# Changing a nanobody against an Actinomycetes head-tail adaptor

The target is a head-tail adaptor from Actinomycetes, possibly a single domain of it.

Target sequence: MRRGITHRLIETATVERSVSTPDGAGGWTQTWQQVGTEPARLSQPHPAEQTTADRSEAQVSHDVYLQPDADVRRGDRLSLRGLVLEVAAVVEPSVPIYRKASCTSTQP

Starting nanobody, numbered sequentially along the chain: QVQLVESGGGLVQAGGSLRLSCAASGFTSSIPGMAWYRQAPGKEREWVAAISIFFGYIKYADSVKGRFTISRDNAKNTVYLQMNSLKPEDTAVYYCYVLSSTEYWGQGTQVTVSA

Folding the sequences together gives this model.
Amino acid sequence: MRRGITHRLIETATVERSVSTPDGAGGWTQTWQQVGTEPARLSQPHPAEQTTADRSEAQVSHDVYLQPDADVRRGDRLSLRGLVLEVAAVVEPSVPIYRKASCTSTQP
Amino acid sequence: QVQLVESGGGLVQAGGSLRLSCAASGFTSSIPGMAWYRQAPGKEREWVAAISIFFGYIKYADSVKGRFTISRDNAKNTVYLQMNSLKPEDTAVYYCYVLSSTEYWGQGTQVTVSA
């Protein structure tokens, strides 16, 4: 009988970042580029309530736990379990034993 | 109700040992990791030892490496700090800490090491 905390639910997240590059004609182009993959653990989803009522029902919040050296930034996208999650914030404890990405799922 | 409860503090002579416990209760999801911090009188709180439960890492501050050992009981949501070869400069209140949905701190346990 086991009642401990486990890490059996570690998955691989693909990290994408929007990058502005010169287009060679005096402007710039935004592209989503895969910048890497990270071991990740997705927490249970919960409702996000940040805006007026009309839009709050389309937002779901997720906490994603990452290794302390994960290069994941606000504005990145994380893909795992068939979800695309937008990183709203990255928080870590004052000792860097993991990072927490607070994410929302995007719904059309 | 989320709680972190430290125990095992006390008075000990230099060179002695103590074992601290931190019991976590009331968490609705798995705990990603736990850490020990300490705060000596007149000083800022400083990190001591940490365990990443999700990823299996253990880290120690340089000042305690080789003397302190963090461990956990998989069955109990409890983390231990075995403190050996204690020095007077280890005198502090020791706190356990979890970052999950938000930050959680225990209320602390006093460790006093006499010369």
């Amino acid at each position: 009988m086991r009642r401990g905390i486990t890490h059996r639910l570690i998955e691989t997240a693909t990290v994408e970042r929007s990058v502005s590059t010169p287009d060679g004609a005096g402007g710039w182009t935004q592209t989503w580029q895969q910048v890497g993959t990270e071991p990740a653990r997705l927490s249970q989803p919960h409702p996000a309530e940040q805006t007026t009522a009309d839009r709050s029902e389309a937002q779901v919040s997720h906490d994603v736990y990452l290794q302390p050296d994960a290069d994941v930034r606000r504005g990145d996208r994380l893909s795992l379990r068939g979800l695309v999650l937008e990183v709203a914030a990255v928080v870590e404890p004052s000792v860097p034993i993991y990072r927490k990405a607070s994410c929302t799922s995007t719904q059309p | 109700q989320v709680q972190l409860v430290e125990s095992g503090g006390g008075l000990v002579q230099a060179g002695g040992s103590l074992r601290l416990s931190c019991a976590a209760s009331g968490f609705t999801s798995s705990i990603p990791g736990m850490a020990w911090y300490r705060q000596a009188p007149g000083k800022e709180r400083e990190w001591v030892a940490a365990i990443s439960i999700f990823f299996g890492y253990i880290k120690y501050a340089d000042s305690v490496k080789g003397r302190f050992t963090i461990s956990r009981d998989n069955a109990k949501n409890t983390v231990y700090l075995q403190m050996n070869s204690l020095k007077p400069e280890d005198t502090a209140v020791y706190y356990c800490y979890v970052l999950s949905s938000t930050e959680y701190w225990g209320q602390g346990t006093q460790v006093t090491v006499s010369a």

All structures and outcomes here are computed, not measured, with each effect judged by comparing predicted interfaces.

## Trial 1: Y57S

Y57S, in CDR2, scores above the starting design. The tyrosine packs against target Q67 and hydrogen-bonds to it, whereas the serine only grazes target I97. Meanwhile, binder K59 gains packing on target I97 and binder L99 on target V91, so removing the ring may let other side chains settle closer. This becomes the best design so far.

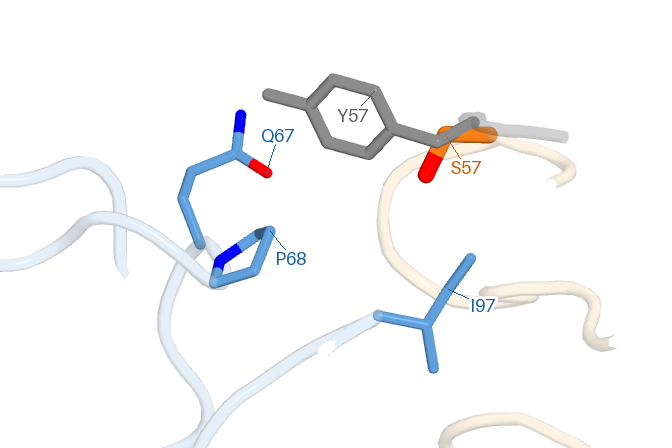
Y57S with target Q67, P68 and I97, showing the old side chain in gray, the new one in orange and target residues in blue. Each close-up shows one of several predicted models, with close polar atoms joined by dashes; the discussion ignores those that don't recur across predictions.

## Trial 2: P32W and I58L

With P32W in CDR1 and I58L in CDR2, the nanobody is a far poorer predicted binder. Its proline lies against target Y65 and Y98, while the tryptophan meets target Y65 and R41 in a shifted pose. Binder L58 has no lasting contact. Binder W47 and K59 reach target P96, but binder F54 loses target Y65 and binder F55 loses target Y98. Weaker packing on these tyrosines may explain the drop, and neither change is kept.

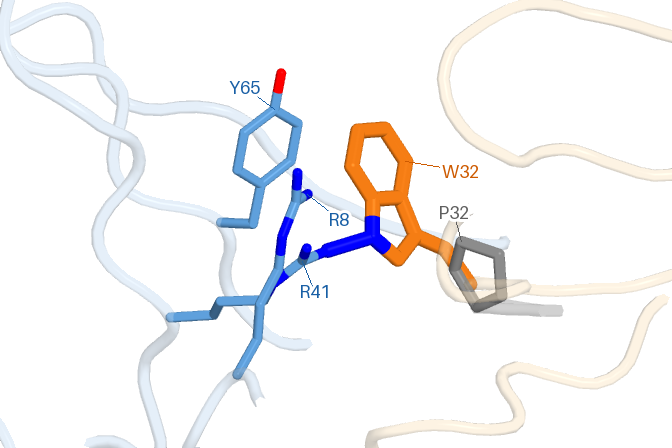
P32W with target R8, R41 and Y65, the old binder laid onto the new pose.

## Trial 3: P32F

P32F alone scores far below the best design so far. A phenyl ring could in principle stack against target Y65 and Y98, where the proline sits, but the model finds no reliable placement for this variant. With no new contacts to explain the result, P32 stays.

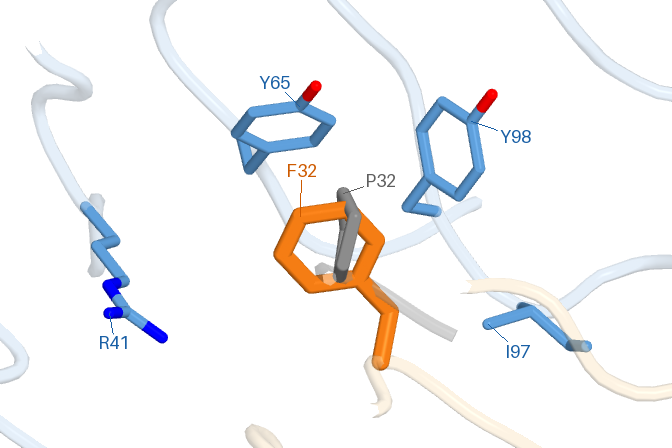
P32F with target R41, Y65, I97 and Y98.

## Trial 4: I58P and T102R

Pairing I58P with T102R in CDR3 is computed to be strongly unfavorable. The original residues only brush the target, at I97 and K100 respectively, and the variant has no dependable pose. Proline removes a backbone hydrogen-bond donor and might distort the strand leaving CDR2, though this trial cannot separate the changes. Both are dropped.

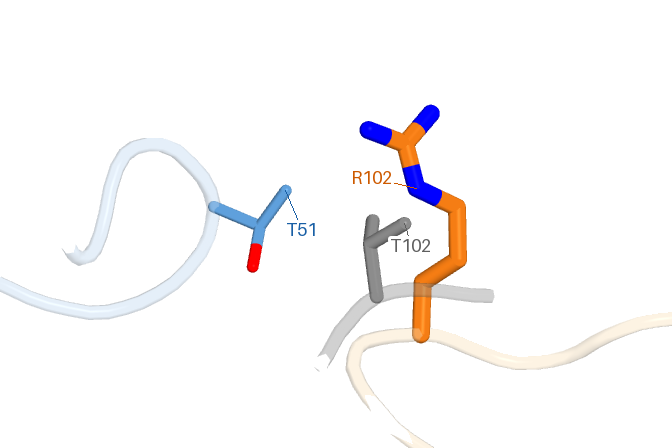
T102R with target T51.

## Trial 5: I58S

I58S gives a poorer predicted binder. The isoleucine's faint contact with target I97 disappears and the pose moves. Binder A50 and S52 lose target I97 and binder F55 loses target Y98, despite new packing on target V95, P96 and A40. Position 58 may therefore act indirectly, by positioning CDR2. The isoleucine remains.

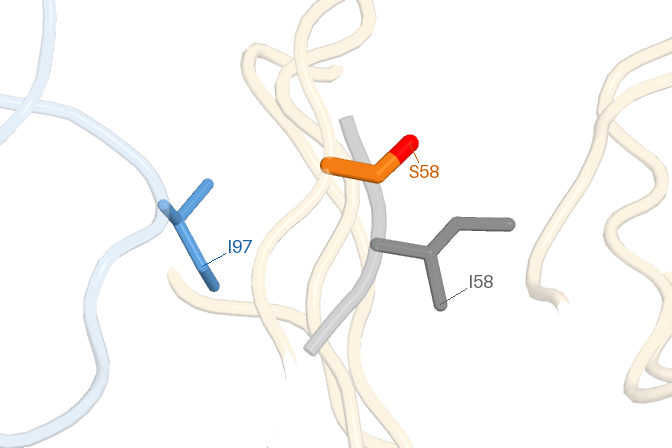
I58S with target I97.

## Trial 6: I51M, S52W, S57M and I58Y

The CDR2 changes I51M, S52W, S57M and I58Y together score far below the best design so far. All four original residues lie by target I97, though only S52 packs firmly on it. The variant cannot be placed with confidence. Added bulk may crowd this part of the interface, but no single change can be blamed, and none is carried forward.

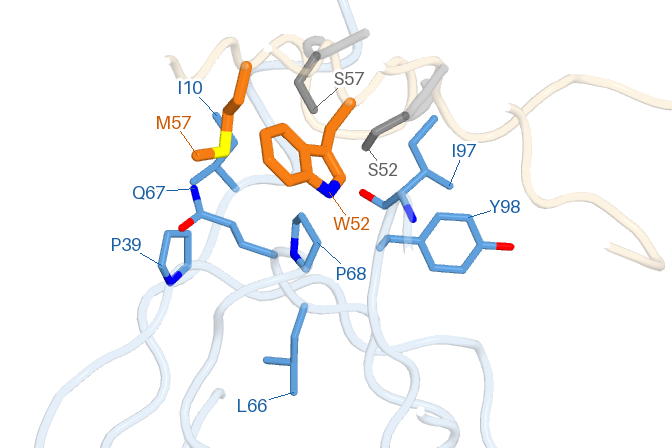
S52W and S57M with target residues including Q67, P68, I97 and Y98.

## Trial 7: P32H and S57Y

The combination of P32H and S57Y is a much poorer predicted binder. No convincing pose emerges. Since S57Y simply restores the starting tyrosine, suspicion falls on the histidine, a more polar replacement for the proline against target Y65 and Y98. The pair is discarded.

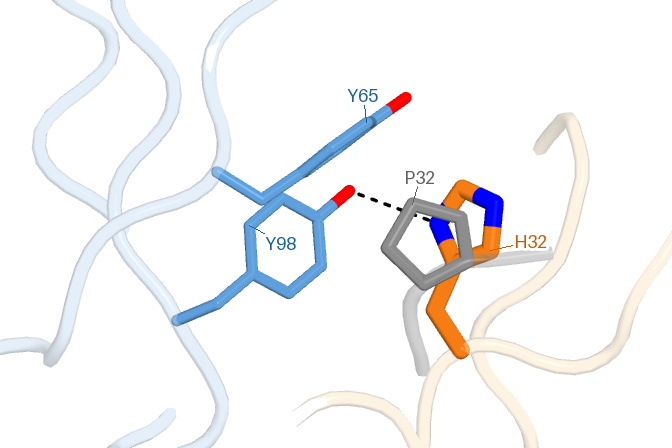
P32H with target Y65 and Y98.

## Trial 8: S30E, P32F, F54I and E103F

Together, S30E, P32F, F54I and E103F are computed to be favorable. Binder S30 hydrogen-bonds to target R41, while the longer, negatively charged glutamate forms salt bridges with target R8 and R41. Binder F32 takes over the proline's packing on target Y65 and Y98. At binder position 54, isoleucine keeps target Y65 but gives up R41, and position 103 makes no stable contact before or after.

The pose shifts, bringing binder W47 and A50 onto target P96. Given that P32F fares badly alone, its ring may need the smaller neighbor at 54 or the new salt bridges. The credit belongs to the set, and all four changes enter the best design so far.

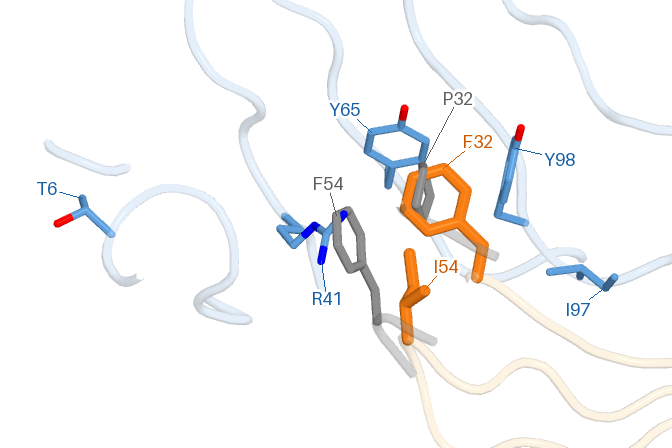
F54I and P32F with target T6, R41, Y65, I97 and Y98.

## Trial 9: G33T

G33T, in CDR1, scores far below the best design so far. The glycine just touches target I97, and with threonine no trustworthy pose is found. A branched side chain may not fit here, or the loop may need glycine's backbone freedom. G33 is retained.

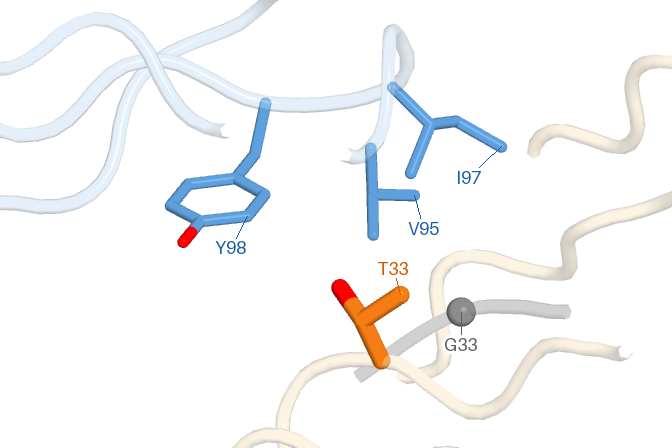
G33T with target V95, I97 and Y98.

## Trial 10: E30Q, A35R, A50I and L99I

Making E30Q, A35R, A50I and L99I at once yields a far poorer predicted binder. E30Q removes the charge that pairs with target R8 and R41. The other changes place a charge beside target V95, add bulk at target P96 and reshape the side chain against target P93, I97 and Y98. Any could be responsible, as the pose is too uncertain to read. All are set aside.

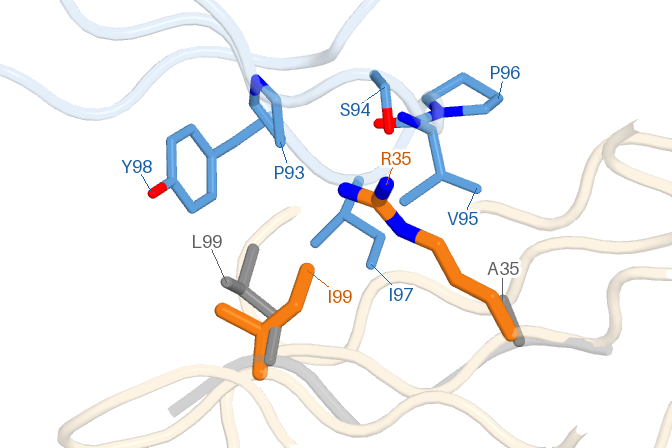
L99I and A35R with target P93 through Y98, the variant laid onto the earlier design's pose.

## Trial 11: I53F and I58T

With I53F and I58T, the nanobody scores above the best design so far. Neither position holds a steady target contact before or after. Nearby, binder S57 gains a hydrogen bond to target Q67 and binder K59 packs on target P68, while binder Y37 loses its hydrogen bond to target S94 and binder W47 leaves target V95. A subtle repositioning of CDR2 is a plausible cause. Both changes are carried forward, their separate effects unknown.

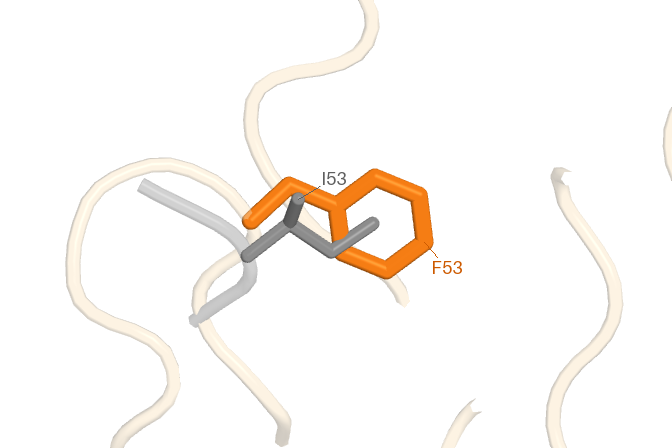
I53F, with no target residue close enough to be drawn.

## Trial 12: F32I

F32I is computed to be strongly unfavorable. The phenylalanine spans target Y65 and Y98, but the isoleucine reaches only Y98. Binder A50 also loses target P96, and binder S52 loses both its packing and its backbone hydrogen bond at target I97. Touching both tyrosines appears to help seat the neighboring CDR2, so F32 stays.

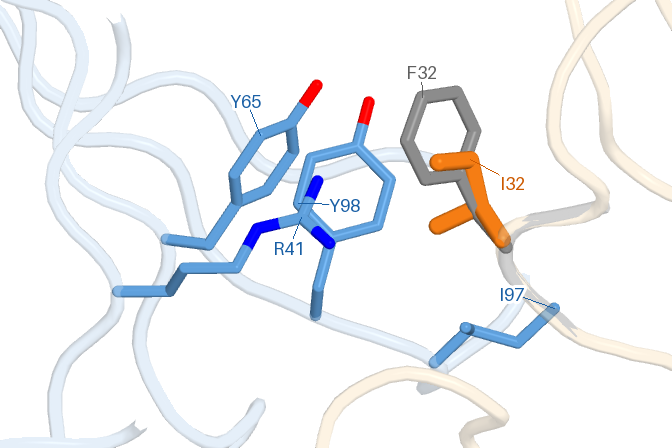
F32I with target R41, Y65, I97 and Y98.

## Trial 13: I51L and L99R

I51L with L99R scores about level with the best design so far. Binder position 51 skims target I97 either way. Binder R99 keeps the leucine's contact with target P93, presumably through its hydrocarbon stem, but loses target I97 and Y98. The contacts do not explain why this costs so little. The pair is not adopted.

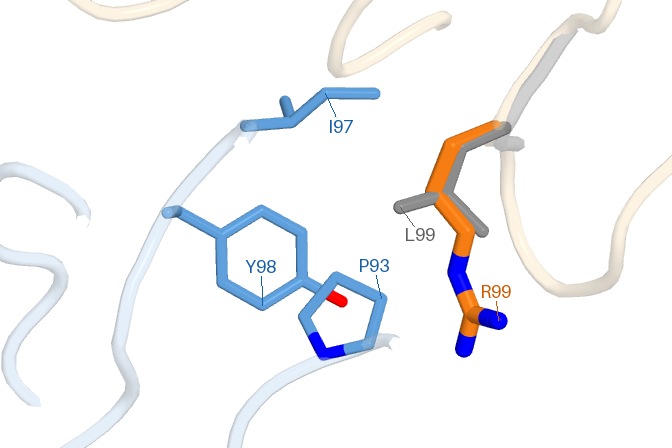
L99R with target P93, I97 and Y98.

## Trial 14: T102R

Predicted binding is essentially unchanged by T102R alone. Neither side chain makes a persistent target contact, so the charge has no evident partner. This points toward I58P as the problem in trial 4, although the surrounding design now differs. T102 remains.

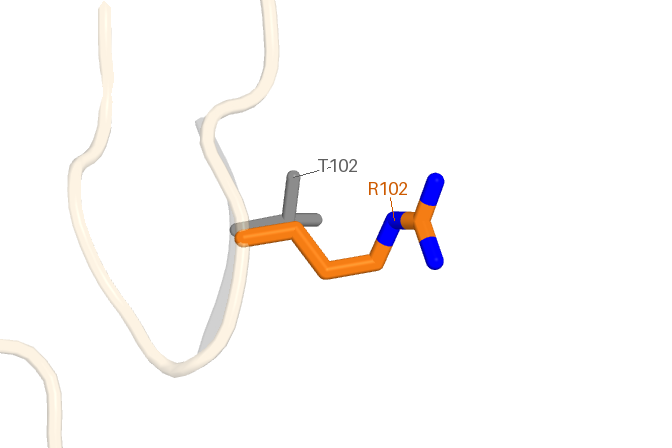
T102R, with no target residue near enough to be drawn.

## Trial 15: E30L

E30L makes a poorer predicted binder. In the best design so far, the glutamate packs on target R8 and forms a salt bridge with target R41, whereas leucine merely grazes R41. Binder S52 also loses its hold on target I97. A negative charge evidently suits these arginines better than a nonpolar side chain, and E30 is kept.

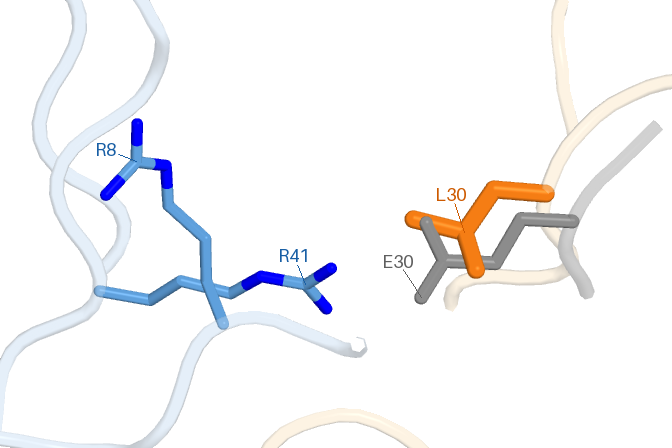
E30L with target R8 and R41.

## Trial 16: F32Y, A50L, F55N and S57V

F32Y, A50L, F55N and S57V jointly score far below the best design so far. F55N removes the ring that packs on target I10, P39, Y65, L66 and Q67, and S57V removes the hydroxyl that bonds to target Q67. The other two enlarge side chains facing target Y65, Y98 and P96. With no credible pose, these remain possible causes only, and none of the changes is kept.

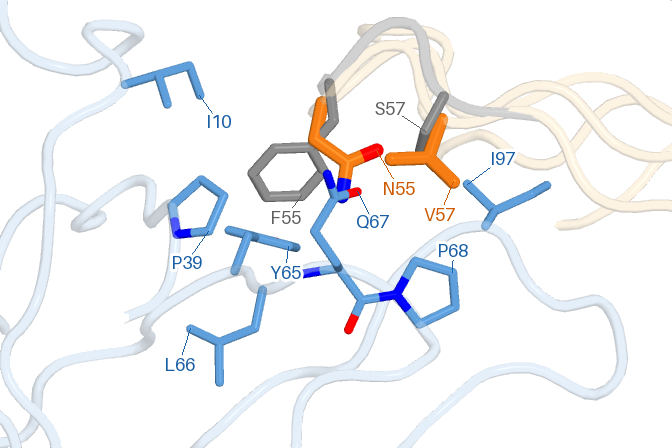
F55N and S57V with target residues including I10, P39, Y65, L66 and Q67, the variant laid onto the earlier design's pose.

## Trial 17: S52H, I54V, F55L and Y97F

The set S52H, I54V, F55L and Y97F is computed to be highly unfavorable. It enlarges the serine that bonds to the backbone of target I97, shrinks two nonpolar side chains around target Y65 and takes the hydroxyl from binder Y97, which rests on target V95. No reliable pose remains to tell these effects apart, and the set is dropped.

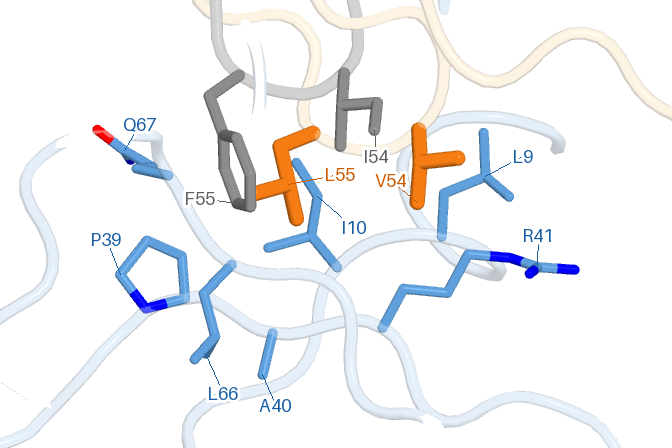
F55L and I54V with target residues including I10, P39, R41, L66 and Q67.

## The final design

The overall best comes from trial 11 and carries S30E, P32F, I53F, F54I, Y57S, I58T and E103F. It is a far better predicted binder than the starting nanobody, with a moderately confident modelled interface.

Final sequence: QVQLVESGGGLVQAGGSLRLSCAASGFTSEIFGMAWYRQAPGKEREWVAAISFIFGSTKYADSVKGRFTISRDNAKNTVYLQMNSLKPEDTAVYYCYVLSSTFYWGQGTQVTVSA

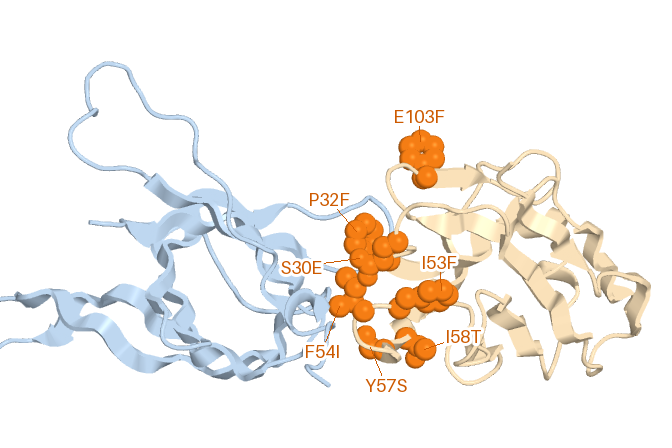
The whole final complex, with the target in pale blue, the binder in pale orange and side chains that differ from the start as orange spheres.

## What this target wants from a binder

The predictions favor nonpolar packing around target Y65 and Y98. Binder F32 and I54 touch both tyrosines, and binder F55 covers the adjoining patch of target I10, P39, Y65, L66 and Q67. Phenylalanine at 32 is favored only in the company of other changes, and the ring at 55 is never tested alone.

Along the target's P93 to Y98 loop, the favored design uses the binder's aromatic Y37, W47 and Y97, nonpolar L99, and small G33, A50 and S52. Polar partners complete the interface: binder E30 pairs with target R41 beside R8, binder S57 hydrogen-bonds to target Q67, and binder K59 forms a salt bridge with target D69.

The predictions argue against replacing the charge at binder position 30 with leucine, losing either tyrosine contact at 32, or putting threonine at 33. Extra bulk at 50 or 52 and loss of the ring at 55 also look risky, though only from combined changes. Position 58 appears to matter despite making little contact, while arginine at 102 brings no predicted gain.